# Fitting a nanobody to an acidic site on a DUF1987 protein

Carboxylates are costly to pull out of water, so a binder covering an acidic surface must offer them hydrogen bonds or positive charges while reaching the hydrophobic residues between them. That was the problem at this site on a DUF1987 domain-containing protein from Bacteroidota.

Target sequence: MDTLIIEGSSKTPKVVFDADKGDLLLEGRSIPENSLEFYIPLMEWLDDYSQEVNTDTIVHMKLEYFNTSSSKCILDFFRKLETISKRGNKISVKWYYEEDDEDMLEAGEDYEAIVGLPFVMVEQEEV

Starting nanobody: QVQLQESGGGLVQAGGSLRLSCTTSGRTFRKTVNSWFRQAPGEEREFVGAISWSGRYTDYADSVKGRFTISRDNAKNTFYLQMNSLKTEDTAVYYCAALVYERGVTYRLYRYWGQGTQVTVSS

Predicted complex (target, then binder):
Amino acid sequence: MDTLIIEGSSKTPKVVFDADKGDLLLEGRSIPENSLEFYIPLMEWLDDYSQEVNTDTIVHMKLEYFNTSSSKCILDFFRKLETISKRGNKISVKWYYEEDDEDMLEAGEDYEAIVGLPFVMVEQEEV
Amino acid sequence: QVQLQESGGGLVQAGGSLRLSCTTSGRTFRKTVNSWFRQAPGEEREFVGAISWSGRYTDYADSVKGRFTISRDNAKNTFYLQMNSLKTEDTAVYYCAALVYERGVTYRLYRYWGQGTQVTVSS
Repeated sequence: MDTLIIEGSSKTPKVVFDADKGDLLLEGRSIPENSLEFYIPLMEWLDDYSQEVNTDTIVHMKLEYFNTSSSKCILDFFRKLETISKRGNKISVKWYYEEDDEDMLEAGEDYEAIVGLPFVMVEQEEV
Repeated sequence: QVQLQESGGGLVQAGGSLRLSCTTSGRTFRKTVNSWFRQAPGEEREFVGAISWSGRYTDYADSVKGRFTISRDNAKNTFYLQMNSLKTEDTAVYYCAALVYERGVTYRLYRYWGQGTQVTVSS
């Protein structure tokens, strides 16, 4: 299945979903005017991926910032991954946060507490 | 290279129903997200609802949930907005839109807009 690559913008993250390697990346800022509209293509891609996946999956969440509506879409995205994982595919989440960004770390810990996927919190230095 | 045309607007009494259609012409694309927006005079454009290509994913603005239903007929390259229990505050120009994947080295998302259709709800 094809790799999904969406260019990032000032309001929407870069997306790189590589089915062959099992690496799913979201990177940047998520403050779209309508969050569901942005995330729907990602959810559709996951539906196709779930039917073809036979490798372990690592989800790289490298968000600098996200608004409340994106937070709900991200939860739905994780819940779909959790459903896929129950079929026997191993899926894990790397949650990246910058040094001193306690809010981003807490957001990752909040997701970890309610989503049945293993999370690894990854600290990054500020540039 | 994608063109959208709305139809079905008009005058309706409060409590009534109306169905808008949006017909797509030009190239057909995979993974299209189709949306309805509206704009009342003097106000900013407002999201109304969206539907994925498969129809599995829909969402609606809180102000219209339970009253409006978006659907699609891919064989006719058309998607719809069924508006029930209309209120005077639903009066606006309604625009359809398509968020389209364009295939290449990198998939790019492009949004295309229709011309708009007037919906007027009288009490």

All structures and binding outcomes here were computer predictions, not measurements. Residues were numbered sequentially along each chain, without an antibody scheme. The starting nanobody could not be placed reliably on the target.

## K31R+D59Y+R103W+V105Q

K31R+D59Y+R103W+V105Q was predicted to bind better than the start. In the complex that now emerged, Arg31 in CDR1 formed a salt bridge with target Asp48, and Tyr59 in CDR2 rested on target Leu36. In CDR3, Trp103 met target Asp2, while Gln105 only grazed target Ile5. No single substitution could be credited, and all four were carried forward.

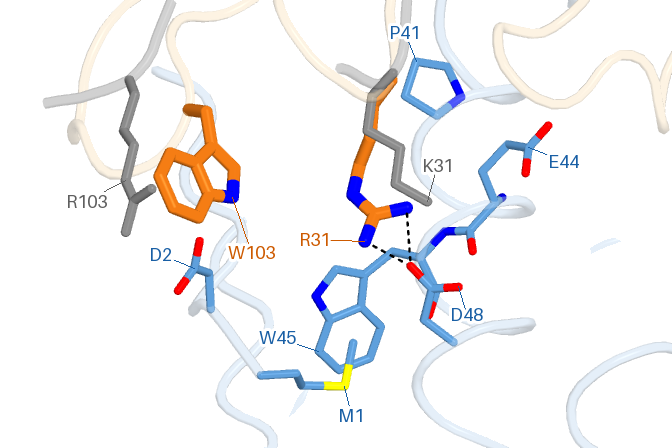
K31R+R103W near target Asp2, Trp45 and Asp48, with old side chains gray, new ones orange and target residues blue. Here and below, any dashes link polar atoms that lie close in one sampled model; the text goes by what most predictions agree on, which may be fewer bonds.

## R30S+T106L+R111H

Adding R30S+T106L+R111H increased predicted affinity greatly. Leu106 in CDR3 reached target Ile5 and Glu7, where threonine had met only Ile5. Ser30 gave up a salt bridge to target Asp2, and His111 replaced one to target Glu37 with a hydrogen bond and packing. Trp103 also gained contacts with target Glu44 and Asp48, so closer fit may have outweighed the lost charges. All three substitutions were kept.

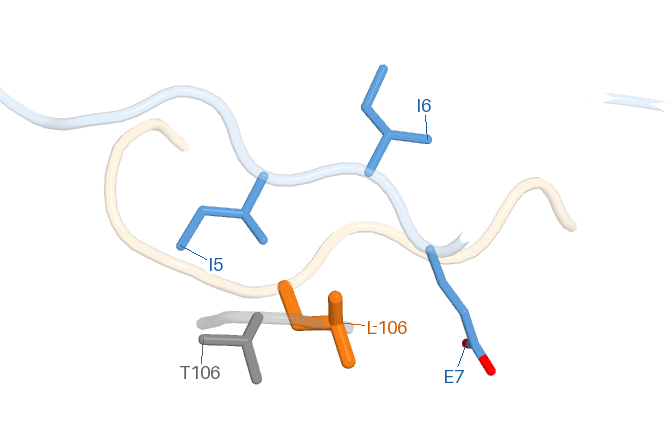
T106L beside target Ile5, Ile6 and Glu7.

## T32S+N34D+Y107N+Y110E

With T32S+N34D+Y107N+Y110E, computed binding went up. Asn107 in CDR3 retained tyrosine's backbone pairing with target Ile5 and Glu7 and added a hydrogen bond to the Ile5 backbone, though it no longer reached target Pro41. Leu109 gained contact with target Ile6. A short amide may suit this strand edge, but the other three positions, which made no lasting contacts, could have acted indirectly. This became the best design so far.

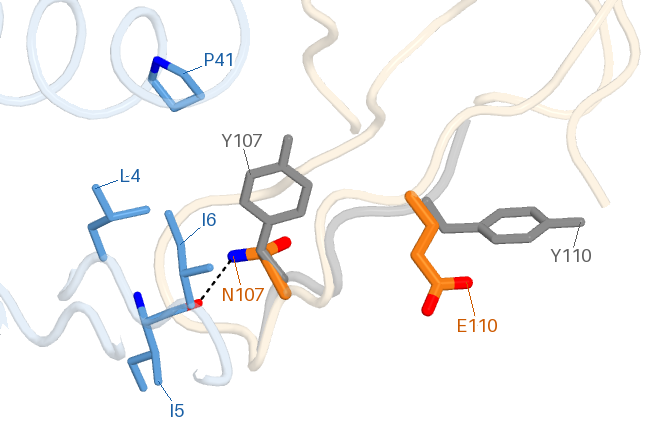
Y107N+Y110E with target Ile5, Ile6 and Pro41.

## Y59D+W103R+N107Y+R108K

Y59D+W103R+N107Y+R108K was predicted to bind far worse than the best design so far and was dropped. Arg103 lost tryptophan's contacts with target Leu4, Glu44, Trp45 and Asp48, Lys108 lost the salt bridge to target Glu7, and Asp59 no longer reached target Ile40. Positive charge alone apparently could not replace fit.

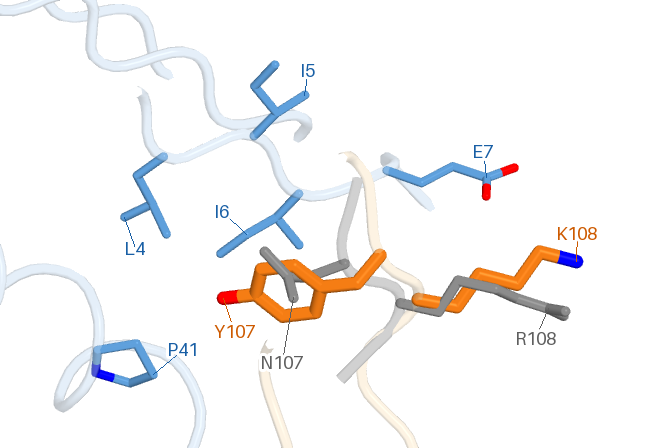
N107Y+R108K along target Leu4 to Glu7.

## V33I+S52Q+S54D+N107Y

Predicted affinity decreased sharply with V33I+S52Q+S54D+N107Y, which was discarded. No reliable complex remained to inspect. Ser52 and Ser54 in CDR2 had both hydrogen-bonded to target Glu44, so crowding by glutamine or repulsion by aspartate was plausible.

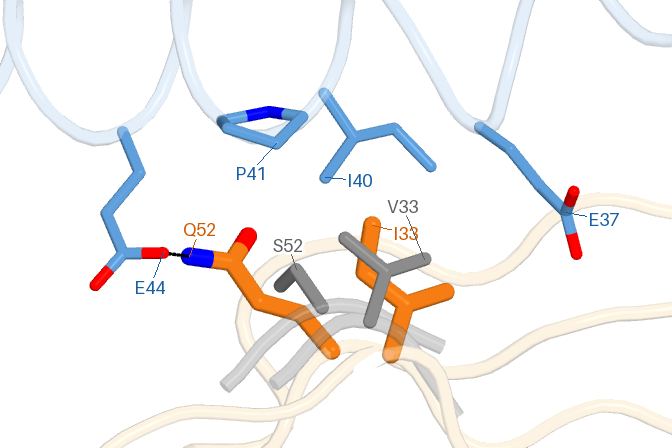
V33I+S52Q with target Glu37, Ile40, Pro41 and Glu44.

## V33I+W103L+Q105M+R108N

V33I+W103L+Q105M+R108N was expected to reduce affinity and was not kept. Ile33 and Met105 contacted the same residues as their predecessors, pointing suspicion at the other substitutions. Leu103 still met target Leu4 but, being smaller and lacking the indole NH, missed Trp45 and Asp48. Neutral Asn108 could not form the salt bridge to target Glu7.

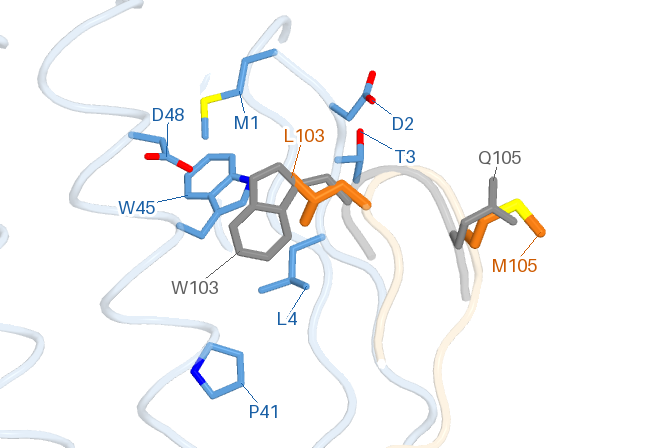
W103L+Q105M near target Asp2, Leu4 and Trp45.

## A50W+S52N+S54A+R108H

Computed binding went down steeply for A50W+S52N+S54A+R108H, which was set aside. Trp50 in CDR2 filled space against target Leu36 and Ile40, and Asn52 preserved a hydrogen bond to target Glu44. However, Ala54 lost both of serine's bonds to that glutamate, and His108 offered target Glu7 only a hydrogen bond. The added packing seemingly did not repay these polar losses.

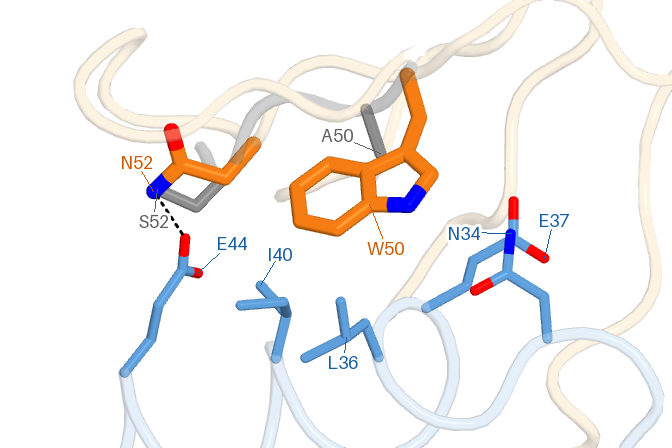
A50W+S52N facing target Leu36, Ile40 and Glu44.

## Y57S+G104Y+N107Y+L109G

Y57S+G104Y+N107Y+L109G was predicted to impair binding severely and was rejected. Its placement was uncertain, leaving only the old contacts as clues. Tyr57 had covered target Met43, Glu44 and Asp47, and Leu109 had nestled among target Ile6, Phe38 and Pro41. Shrinking both probably removed substantial packing.

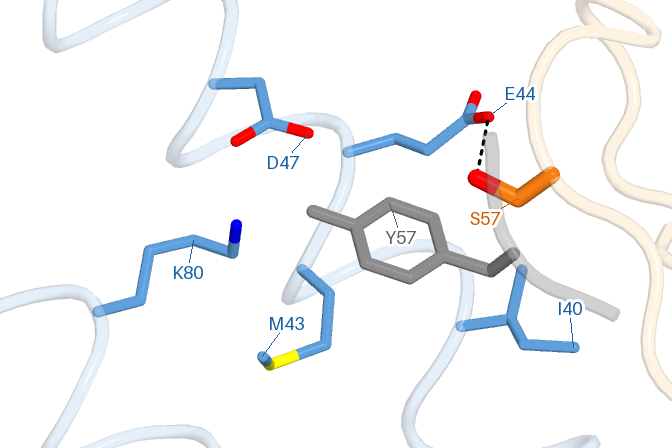
Y57S with target Met43, Asp47 and Lys80.

## S52R+S54A+Y101F

The design carrying S52R+S54A+Y101F was predicted to bind much worse and went no further. Arg52 gained salt bridges to target Glu44 and Asp47 but approached the positive target Lys80. Ala54 and Phe101 lacked the hydroxyls that had bonded to Glu44, and Tyr57 lost some packing. New salt bridges seemed a poor trade for that network.

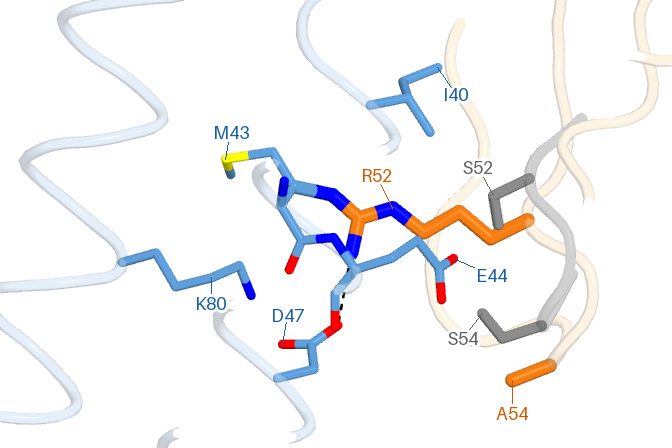
S52R+S54A near target Glu44, Asp47 and Lys80.

## S52H+W53N+Y59L+L106W

S52H+W53N+Y59L+L106W brought a large decrease in predicted affinity and was abandoned. The nanobody shifted, with Trp106 lying against target Leu4, Glu44 and Trp45, the patch Trp103 had occupied. Leucine's contacts with target Ile5 and Glu7 vanished, as did the salt bridge from Arg31 to target Asp48. A well-packed new residue could thus accompany a poorer overall prediction.

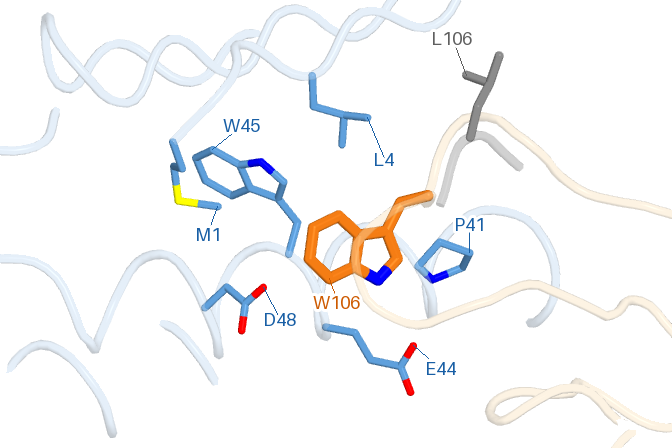
L106W near target Leu4, Glu44 and Trp45, with the old binder overlaid on the new pose.

## R31K+R56K+Y101N+N107R

R31K+R56K+Y101N+N107R was expected to reduce affinity greatly and was not adopted. Despite conserving charge, Lys31 lost the bridge to target Asp48, while Lys56 held target Asp47 but neared Lys80. Asn101 let go of target Pro41 and Glu44, Arg107 lost the bonds to target Ile5, and Trp103 lost its packing, suggesting an unsettled CDR3.

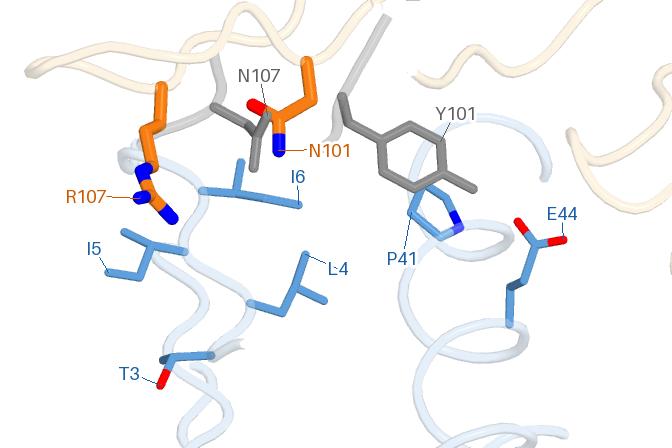
N107R+Y101N with target Ile5, Pro41 and Glu44.

## R31H+S35G+Y59F

Computed binding went down with R31H+S35G+Y59F, so the best design so far stood. Phe59 preserved tyrosine's packing on target Leu36 and Ile40. The likelier costs lay in CDR1, where His31 lost the salt bridge to target Asp48 and Gly35 the hydrogen bond to target Glu37.

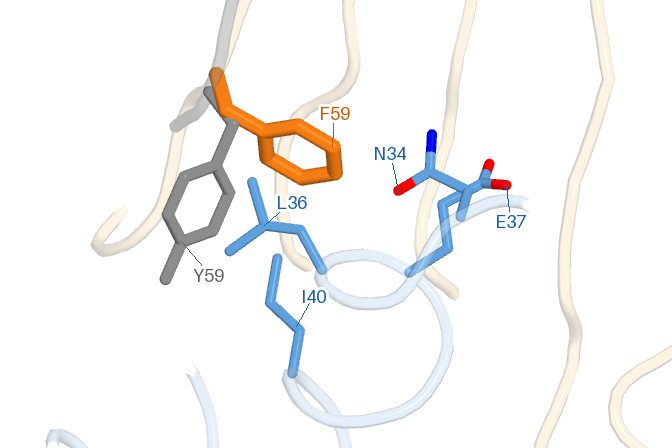
Y59F beside target Leu36, Glu37 and Ile40.

## S35W+S54H+L99N+Y101I

For S35W+S54H+L99N+Y101I, predicted affinity decreased markedly, and the design was dropped. No dependable binding mode emerged. Ser35 and Leu99 had engaged target Glu37, and Ser54 and Tyr101 target Glu44, so both glutamates may have lost well-fitted partners at once.

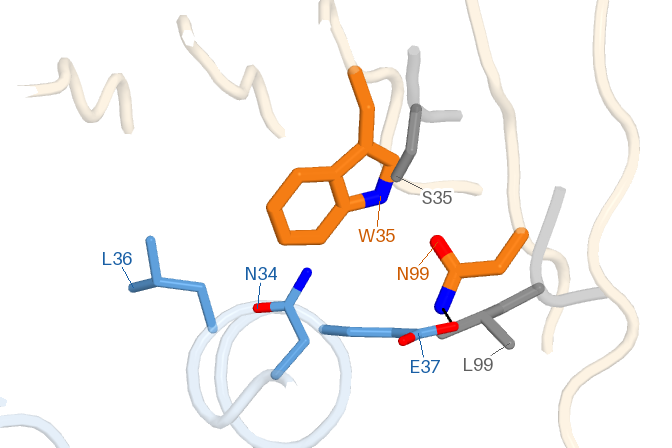
S35W+L99N with target Asn34, Leu36 and Glu37.

## R31T+S35A+S54L+R108Y

R31T+S35A+S54L+R108Y was predicted to impair binding strongly and was discarded. Each substitution removed a carboxylate's partner: Thr31 and Tyr108 lost salt bridges to target Asp48 and Glu7, while Ala35 and Leu54 lost hydrogen bonds to target Glu37 and Glu44. Tyr108 still lay against Glu7, but covering an acid probably offered less than pairing with it.

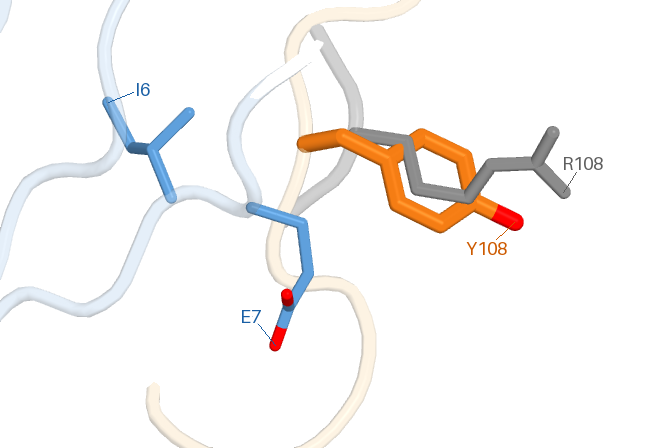
R108Y beside target Ile6 and Glu7.

## Y57H+G104D+N107M

With Y57H+G104D+N107M, the nanobody was predicted to bind far worse, and nothing was retained. The smaller His57 held target Met43 and Asp47 but lost Glu44 and Lys80. Asp104 kept glycine's backbone bond to target Thr3 while placing a negative charge by target Asp2, likely a repulsion. Met107 lacked asparagine's extra bond to target Ile5.

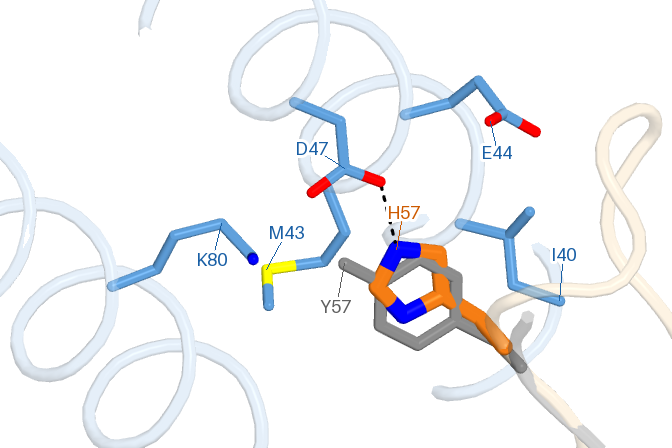
Y57H near target Met43, Asp47 and Lys80.

## L99N+W103Q+N107M+R108H

Computed binding went far down for L99N+W103Q+N107M+R108H, which was rejected. Gln103 met only target Asp2, Asn99 scarcely reached target Glu37, and His108 traded the salt bridge to target Glu7 for a hydrogen bond. Backbone pairing survived at Met107, suggesting that it could not carry CDR3 without side-chain support.

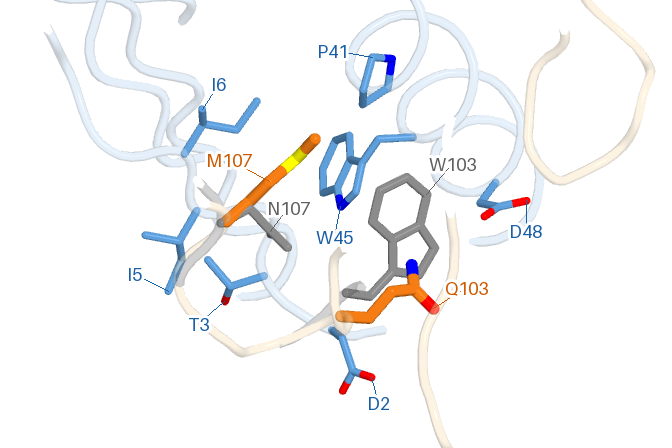
W103Q+N107M with target Asp2, Ile6, Pro41 and Trp45.

## S54R+R56L+W103Y+L109I

S54R+R56L+W103Y+L109I was expected to reduce affinity sharply and was not kept. The complex was too uncertain to reveal why. Leu56 could not have reproduced arginine's salt bridge to target Asp47, but the other substitutions also replaced well-connected residues.

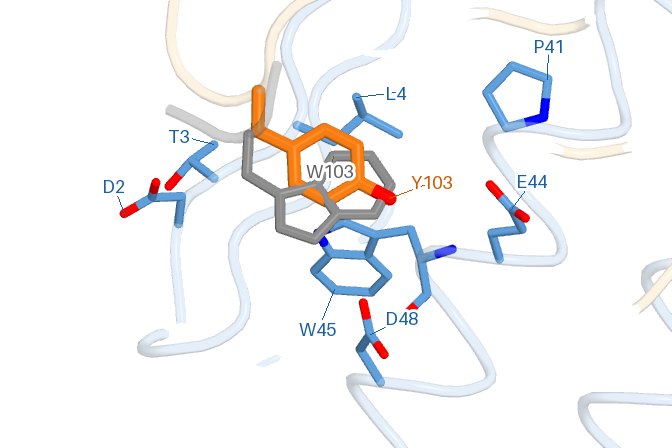
W103Y with target Leu4, Glu44, Trp45 and Asp48.

## What this target wants from a binder

The best design overall combined R30S+K31R+T32S+N34D+D59Y+R103W+V105Q+T106L+Y107N+Y110E+R111H. It was predicted to bind far better than the start, with a confidently modelled interface.

Final sequence: QVQLQESGGGLVQAGGSLRLSCTTSGRTFSRSVDSWFRQAPGEEREFVGAISWSGRYTYYADSVKGRFTISRDNAKNTFYLQMNSLKTEDTAVYYCAALVYEWGQLNRLEHYWGQGTQVTVSS

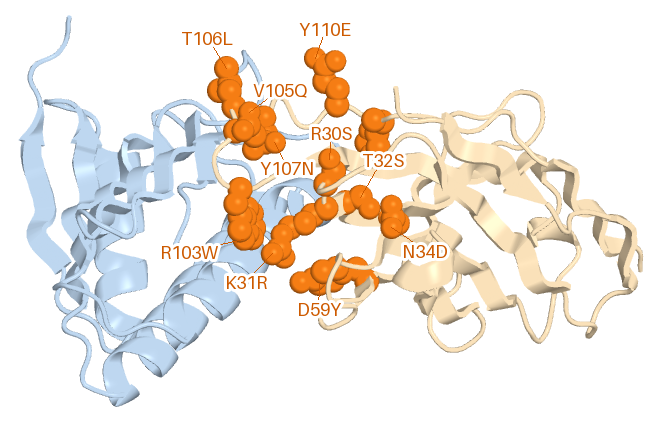
The final complex, with the target pale blue, the binder pale orange and side chains differing from the start as orange spheres.

Because substitutions always came in groups, preferences at single positions remained inferences. Along the target's N-terminal strand, the predictions favored CDR3 backbone pairing through Gly104 and Asn107, supported by hydrophobic Leu106 and Leu109. They also favored the large indole of Trp103, spanning target Leu4 and Trp45 and bonding to Asp48. On the target helix, the binder's Val33, Tyr57 and Tyr59 supplied aliphatic and aromatic packing.

For the acids, the predictions favored specific partners: hydroxyls from Ser52, Ser54 and Tyr101 for target Glu44, hydrogen bonds from Ser35 and His111 for target Glu37, and Arg31, Arg56 and Arg108 for target Asp48, Asp47 and Glu7, respectively. They disfavored designs that enlarged those serines or removed their hydroxyls, shrank Trp103 or Tyr57, or placed like charges beside target Asp2 or Lys80.